Substitutions in a minibinder against a YbhB/YbcL family protein

The target is a YbhB/YbcL family Raf kinase inhibitor-like protein from bacterial candidate phyla.

Target sequence: MIIGSTGFENEGYIPSKYTCDGEGEVPTITVLEPPEETKSFVLIVEDPDAPAGLWIHWMVWNIRPSGNITSKSSIESSVVGKNSSGNREWDPICPPNGEHRYFFKIYALDKMIDTDPEKTTIQILEGVIEKHIIGYAELVGRYKREF

Starting binder sequence: DEEIRDRVRANFRARRYAREGDADSAAEVMSEFLRKYGDKIPKSSPSGGGSYNAQIERAFEELLRAFEREGVDLSRLREAFEEYLRRR

Structure prediction before any mutation:
């Protein structure tokens, strides 16, 4: 299973359009060669370099198998959990200082999951999906604001 | 496959121990994974997205950073990471 983006290469710099310095758009994420038995994807976007600790920009589950998993239709038919700001949405990339790494983690599951997006923490989501994972890939982008 | 599941599960369990401030249990989880799969890890691998060695190194670094914020004794976790680096 291979993850990519049309916006940046792995370990490359994230275009400003996905950040607070631009439109704050949702990045295009593509998945190639998922396990044949894949029933859903989970996408978690994390910044481990944040001052307050691990920052969750996006937490999305029950994404139907498709090439572009972050298309508007894919996200509208999925479940969006709370980011670290407490909102059920994409939290645009906005490092307060320095260069941060942003990890786009994709888990392929052999089932759909049923968990309340208002109450699901990252710890709960990891616990719910743990035994259903049949594939994993990650894409890393970097971004630094120019002040 | 089973290796992918075991790797992700080890990472989830280790991160949970980090949130609880239990560096010894986190180090043990990572060490168990390496004992089972360590000989299958390429000694030199290309850098890049999805690199198996890079994912393991990042998992250790993330744990170390999480524990540093909590002020927990990191000796065993650092030892496990250094042993992994010596074997790659």
């Amino acid at each position: 299973m291979i993850i990519g983006s049309t916006g940046f290469e792995n370990e490359g710099y994230i275009p400003s359009k996905y950040t607070c310095d631009g439109e704050g758009e949702v990045p295009t994420i593509t998945v190639l060669e998922p396990p044949e038995e894949t029933k859903s994807f989970v996408l978690i976007v994390e910044d481990p370099d944040a001052p307050a600790g691990l920052w969750i920009h996006w937490m999305v589950w029950n994404i139907r198998p498709s090439g572009n998993i972050t298309s508007k239709s894919s996200i509208e038919s999925s479940v969006v959990g709370k980011n670290s700001s407490g909102n059920r949405e994409w939290d645009p990339i906005c490092p307060p200082n320095g260069e941060h790494r942003y990890f786009f983690k994709i888990y392929a599951l052999d089932k759909m999951i049923d968990t309340d997006p208002e109450k699901t923490t990252i710890q709960i989501l990891e616990g719910v999906i743990e035994k259903h994972i049949i594939g994993y890939a990650e894409l890393v982008g970097r971004y630094k604001r120019e002040f | 496959d089973e290796e992918i599941r075991d790797r992700v599960r080890a990472n989830f369990r280790a991160r949970r121990y980090a949130r609880e401030g239990d560096a010894d249990s986190a180090a043990e989880v990572m060490s168990e994974f390496l004992r089972k799969y360590g000989d299958k890890i390429p000694k030199s691998s290309p850098s890049g997205g999805g690199s198996y060695n890079a994912q393991i190194e990042r998992a250790f670094e993330e744990l170390l950073r999480a524990f540093e914020r909590e002020g927990v004794d990191l000796s065993r976790l650092r030892e496990a990471f250094e042993e992994y680096l010596r074997r790659r």

No experiments stand behind these structures or binding outcomes; all are computed predictions.

Step 1 makes V8M+R9K+F12I in the binder's first helix. In silico, affinity declines relative to the starting design. Neither version has a reliably modelled binding position, so contacts cannot explain the drop.

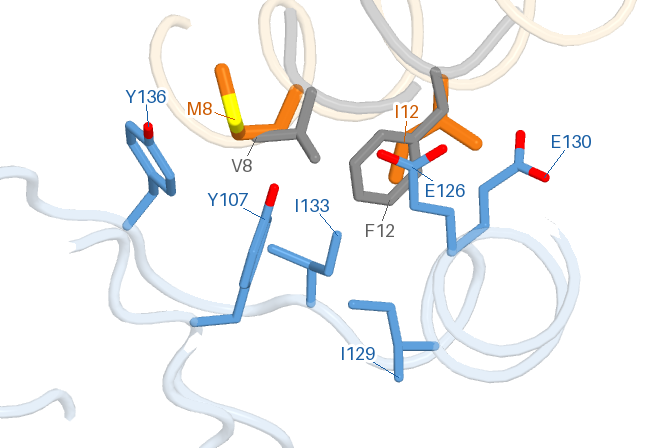
Binder substitutions F12I and V8M are shown near target Tyr107, Ile133 and Tyr136, with old side chains gray, new ones orange and target residues blue. Each close-up shows one of several predicted models, with close polar atoms joined by dashes; the text counts only contacts that most of the models share.

Step 2 tries R9L+E62R, in helices 1 and 3. This binder should bind less avidly than the start. One helix loses a positive charge while the other trades negative for positive, and no convincing complex emerges.

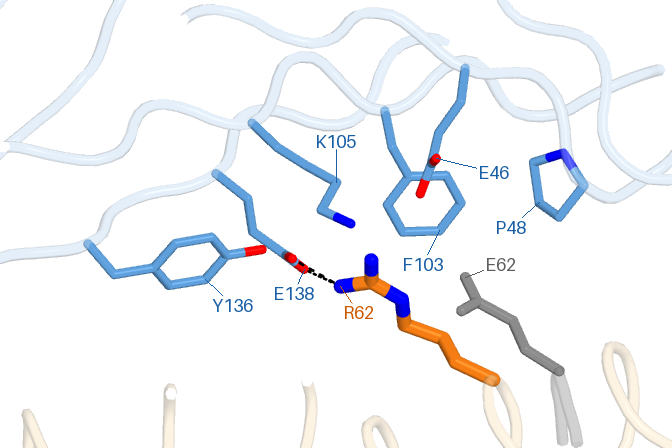
Binder E62R is shown with target Glu46, Pro48, Phe103, Lys105 and Glu138.

Step 3 is F12L+R15Y, and the predicted outcome is a loss of binding. Helix 1 gives up one aromatic ring and gains another in place of a charge, with the docking still uncertain.

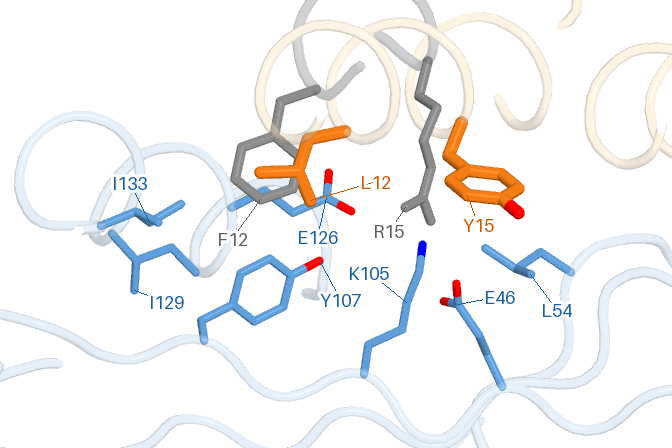
Binder F12L and R15Y appear with target Glu46, Tyr107, Glu126 and Ile129.

Step 4 puts R58A+R65N into helix 3. Computed affinity is on par with the start, which remains the best design so far. Removing these arginines together has little net effect, though there is no dependable interface to show why.

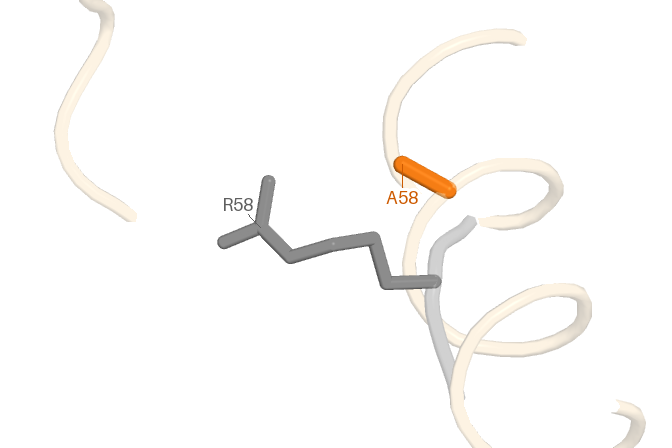
R58A is shown with the old binder laid onto the new pose and no target residue close enough to draw.

Step 5 tries R19T+E62A, which is expected to bind less avidly than the start. A charged side chain in each of helices 1 and 3 becomes small and neutral, and the binder's placement stays unresolved.

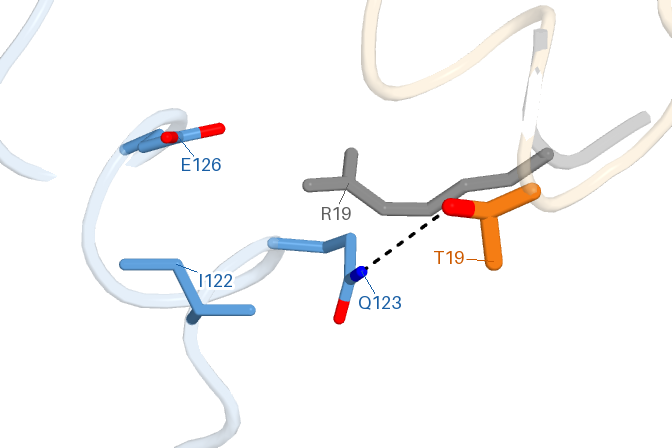
Binder R19T is shown with target Ile122, Gln123 and Glu126.

Step 6, F12K+Q55R, gives a predicted loss of binding. It adds positive charge to helices 1 and 3 at the expense of a hydrophobic ring and an amide, without yielding trustworthy contacts.

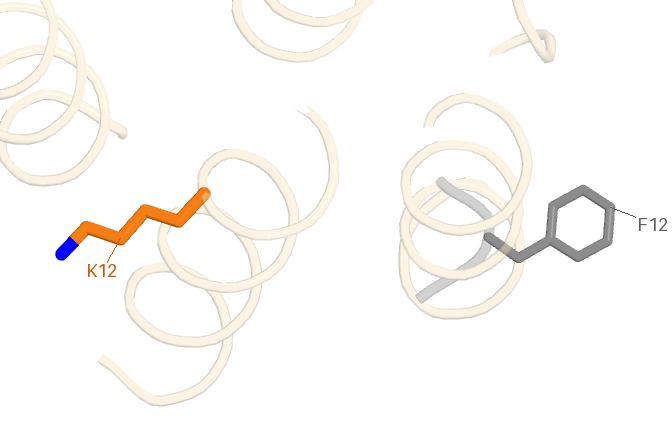
F12K is shown with the old binder overlaid on the new pose and no target residue in range.

Step 7 makes F12N+R58Y. Modelled affinity falls below that of the start. Helix 1 loses an aromatic residue and helix 3 gains one, but the complex is too uncertain to interpret.

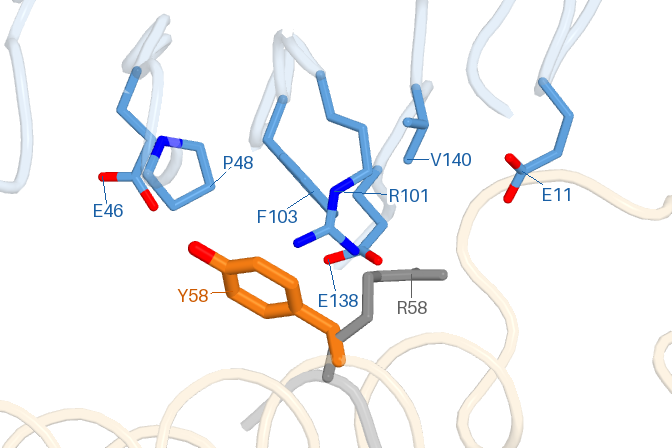
Binder R58Y appears with target Glu46, Arg101, Phe103 and Glu138.

Step 8 tries R7Y+R58E, which should hold the target less tightly than the start does. Helices 1 and 3 each lose an arginine. A more negative surface might suit the target poorly, although no reliable contacts back that inference.

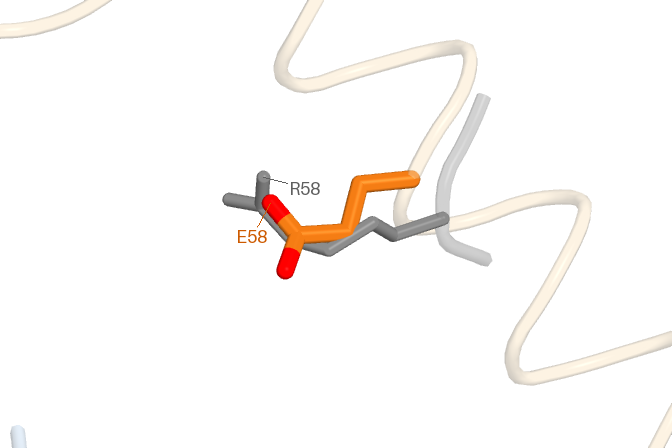
R58E is shown with the old binder superimposed on the new pose and no target residue nearby.

Step 9 combines R9A+F12E+R69S, and the computed result is weaker binding. Helices 1 and 3 again become more negative, and another phenylalanine replacement fails to produce a well-defined complex.

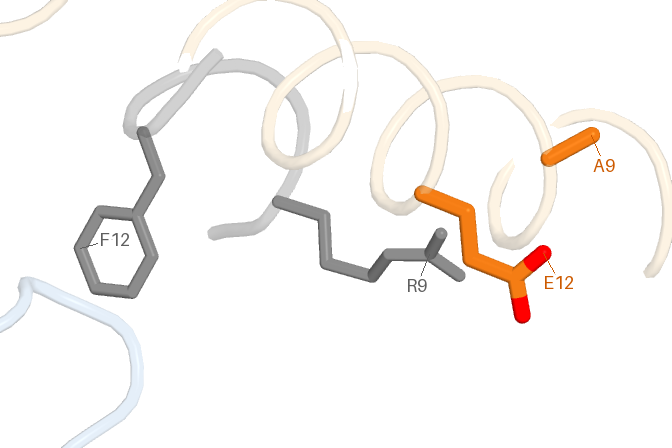
F12E and R9A are shown with the old binder laid onto the new pose and no target residue within reach.

Step 10 makes R9D+E62R, opposite charge reversals in helices 1 and 3. In silico, affinity declines, with no credible docking to explain it. The starting sequence is still the best design so far.

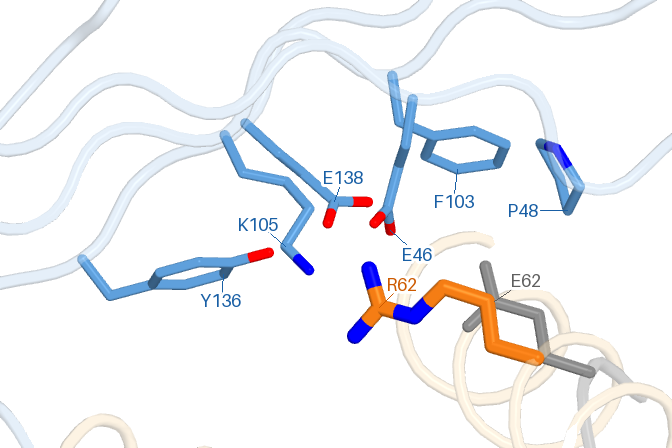
Binder E62R appears alongside target Glu46, Lys105, Tyr136 and Glu138.

Step 11 pairs a loop substitution with one in helix 3, S47T+R69H. This binder should bind more avidly than the start, and both substitutions are carried forward. The complex can now be modelled with confidence, yet neither Thr47 nor His69 of the binder touches the target consistently. Direct contacts therefore do not explain the gain. An effect on the binder's shape or charge distribution is possible.

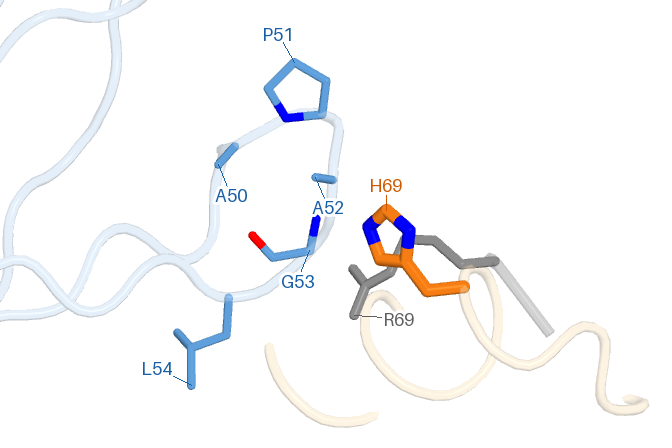
Binder R69H is shown with the target stretch from Ala50 to Leu54.

Step 12 adds R13K+E62Y, and the predicted outcome is no real change in binding, so neither is kept. Binder position 13, in helix 1, only grazes target Glu130 with either side chain. In helix 3, binder Glu62 sits near the like charge of target Glu46, whereas tyrosine rests against target Pro48 and Leu54. Binder Arg58 also gains a salt bridge to target Glu11. These contacts look favorable, and they leave the flat result unexplained.

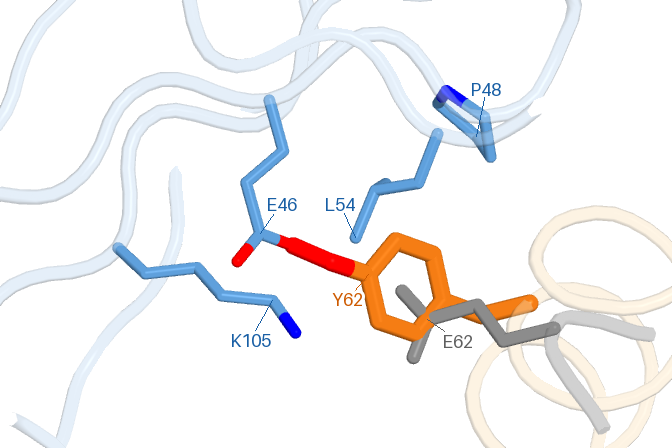
Binder E62Y is shown with target Glu46, Pro48, Leu54 and Lys105.

Step 13 tries R7Q+R16K+R65E. Computed affinity drops far below the step 11 design, and the variant is discarded. Beforehand, binder Arg7 brushes target Tyr136, binder Arg16 forms a salt bridge with target Glu130, and binder Arg65 hydrogen bonds to the backbone of target Pro48, despite lying near target Arg101. Afterward, the binder has no well-defined placement. Glutamate cannot donate a hydrogen bond as arginine does, and lysine has a shorter reach, so either change could contribute, but the step does not separate them.

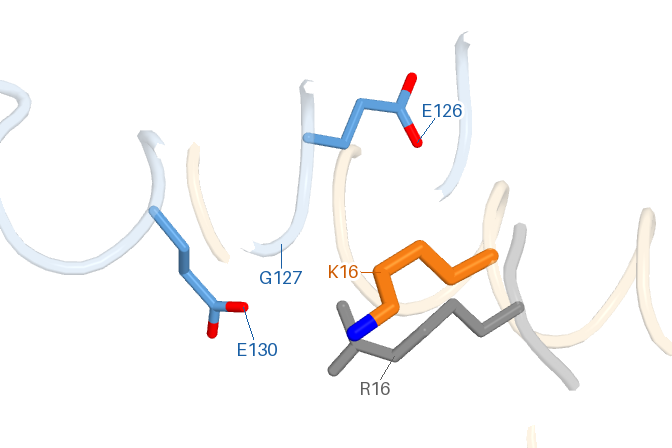
Binder R16K appears with target Glu126, Gly127 and Glu130, with the variant laid onto the earlier design's pose.

Step 14 makes A54R+R58N, a turn apart on helix 3. This binder should bind far more avidly than the step 11 design, and it becomes the best design so far. The binder's old Arg58 forms salt bridges with target Glu46 and Glu138 and lies against target Phe103, but it also sits near the positive target Lys105. Asparagine keeps the Phe103 contact and hydrogen bonds to Glu138 without that repulsion. Binder Arg54 makes light contact with target Glu11 and Glu138, where alanine had no lasting partner.

Elsewhere, binder Arg9 trades a backbone hydrogen bond with target Glu130 for a salt bridge, binder Glu62 settles against target Pro48, and binder Ile4 leaves target Tyr136. A compact, neutral hydrogen bond donor may suit the mixed charges around position 58. That would fit the lack of gain with alanine, tyrosine or glutamate, though those came with other substitutions on the starting design, and Asn58 cannot be credited alone.

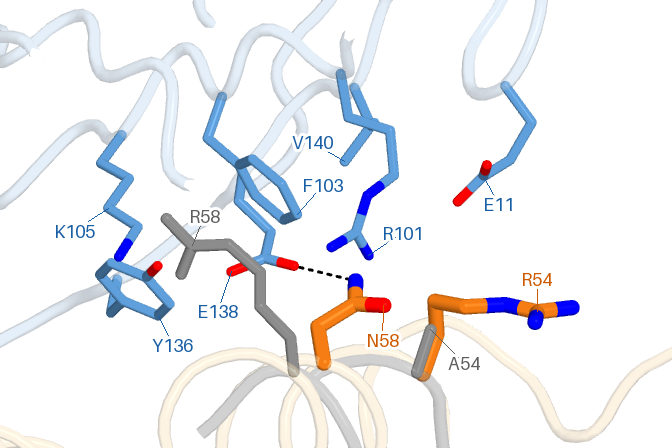
Binder R58N and A54R are shown with target Glu11, Phe103, Lys105 and Glu138.

Step 15 tries N11E+E57R. The predicted outcome is a large loss of binding, so the step 14 design stays. Binder Asn11, in helix 1, only skims target Lys105, and binder Glu57, in helix 3, has no persistent target contact, yet the variant no longer docks convincingly. Such sparse contacts do not account for the loss, and they show that a marginal position is not automatically safe to change.

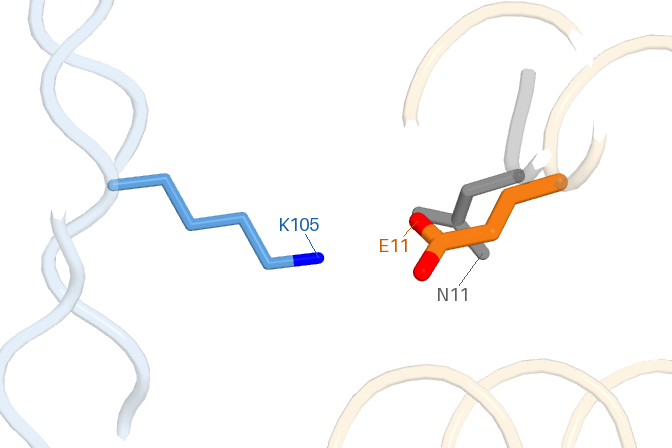
Binder N11E is shown with target Lys105, with the variant overlaid on the earlier design's pose.

Step 16 makes E62R+L74A+E83A. In silico, affinity improves over the step 14 design, and all three are kept. Binder Glu62 has a salt bridge with target Lys105 but sits near target Glu46. Arginine instead bridges to target Glu46 and Glu138, the acids that binder Arg58 once engaged, and lies against target Phe103 as well as Pro48. Its apparent cost is proximity to the like charge of Lys105. Binder positions 74, in a loop, and 83, in helix 4, have no stable target contact before or after.

Meanwhile, binder His69 gains hydrogen bonds to the backbone of target Pro48 and Ala50, and binder Arg15 gains packing against target Glu126. Binder Arg65 loses its packing against target Asp49 and its unfavorable proximity to target Arg101. Arg62 is a plausible source of the gain, but it is never tested alone. The same substitution accompanies predicted losses in steps 2 and 10, so any benefit may depend on keeping binder Arg9 or on the substitutions made since.

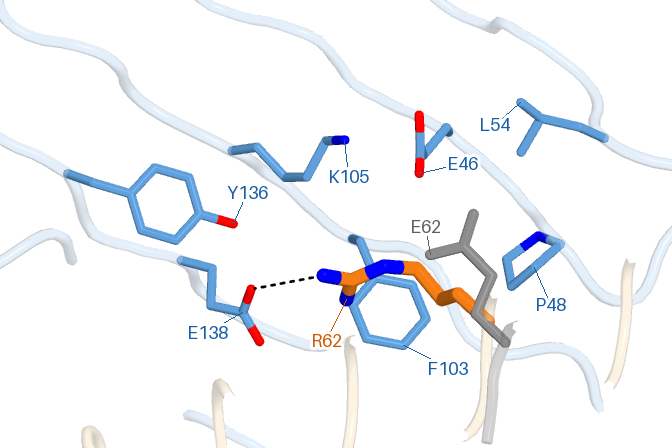
Binder E62R is shown among target Glu46, Pro48, Phe103, Lys105 and Glu138.

The best design overall is that of step 16, carrying S47T+A54R+R58N+E62R+R69H+L74A+E83A. It is predicted to bind far better than the start, with a confidently modelled interface.

Final binder sequence: DEEIRDRVRANFRARRYAREGDADSAAEVMSEFLRKYGDKIPKSSPTGGGSYNRQIENAFERLLRAFEHEGVDASRLREAFEAYLRRR

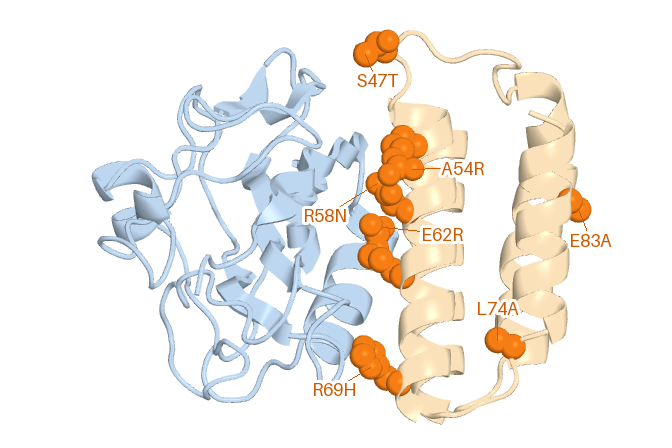
The whole final complex is shown with the target pale blue, the binder pale orange and side chains that differ from the start as orange spheres.

The predictions favor an interface carried by binder helices 1 and 3. On helix 1, they favor hydrophobic side chains at positions 4, 8 and 12. Binder Ile4 meets target Gly135, while binder Val8 and Phe12 together cover target Tyr107, Ile129, Ile133 and Tyr136. Arginines suit the acidic surroundings of this patch, with binder Arg15 bridging to target Glu46 and Glu126, and binder Arg9 and Arg16 contacting target Glu130.

On helix 3, the predictions favor matching the target's mixed charges position by position. The binder has a small neutral amide at 58 beside target Phe103 and Glu138, and an acid at 61 for target Arg101. It has arginine at 54 for target Glu11, at 62 for target Glu46 and Glu138, and at 65 for target Asp49. Histidine at 69 hydrogen bonds to the target's loop backbone.

The predictions argue against replacing binder Phe12 or Arg9, since every variant that does so fares worse, although always alongside other substitutions. The combinations most clearly to avoid are R7Q+R16K+R65E and N11E+E57R, each of which reverses a charge on helix 3 and sharply weakens predicted binding.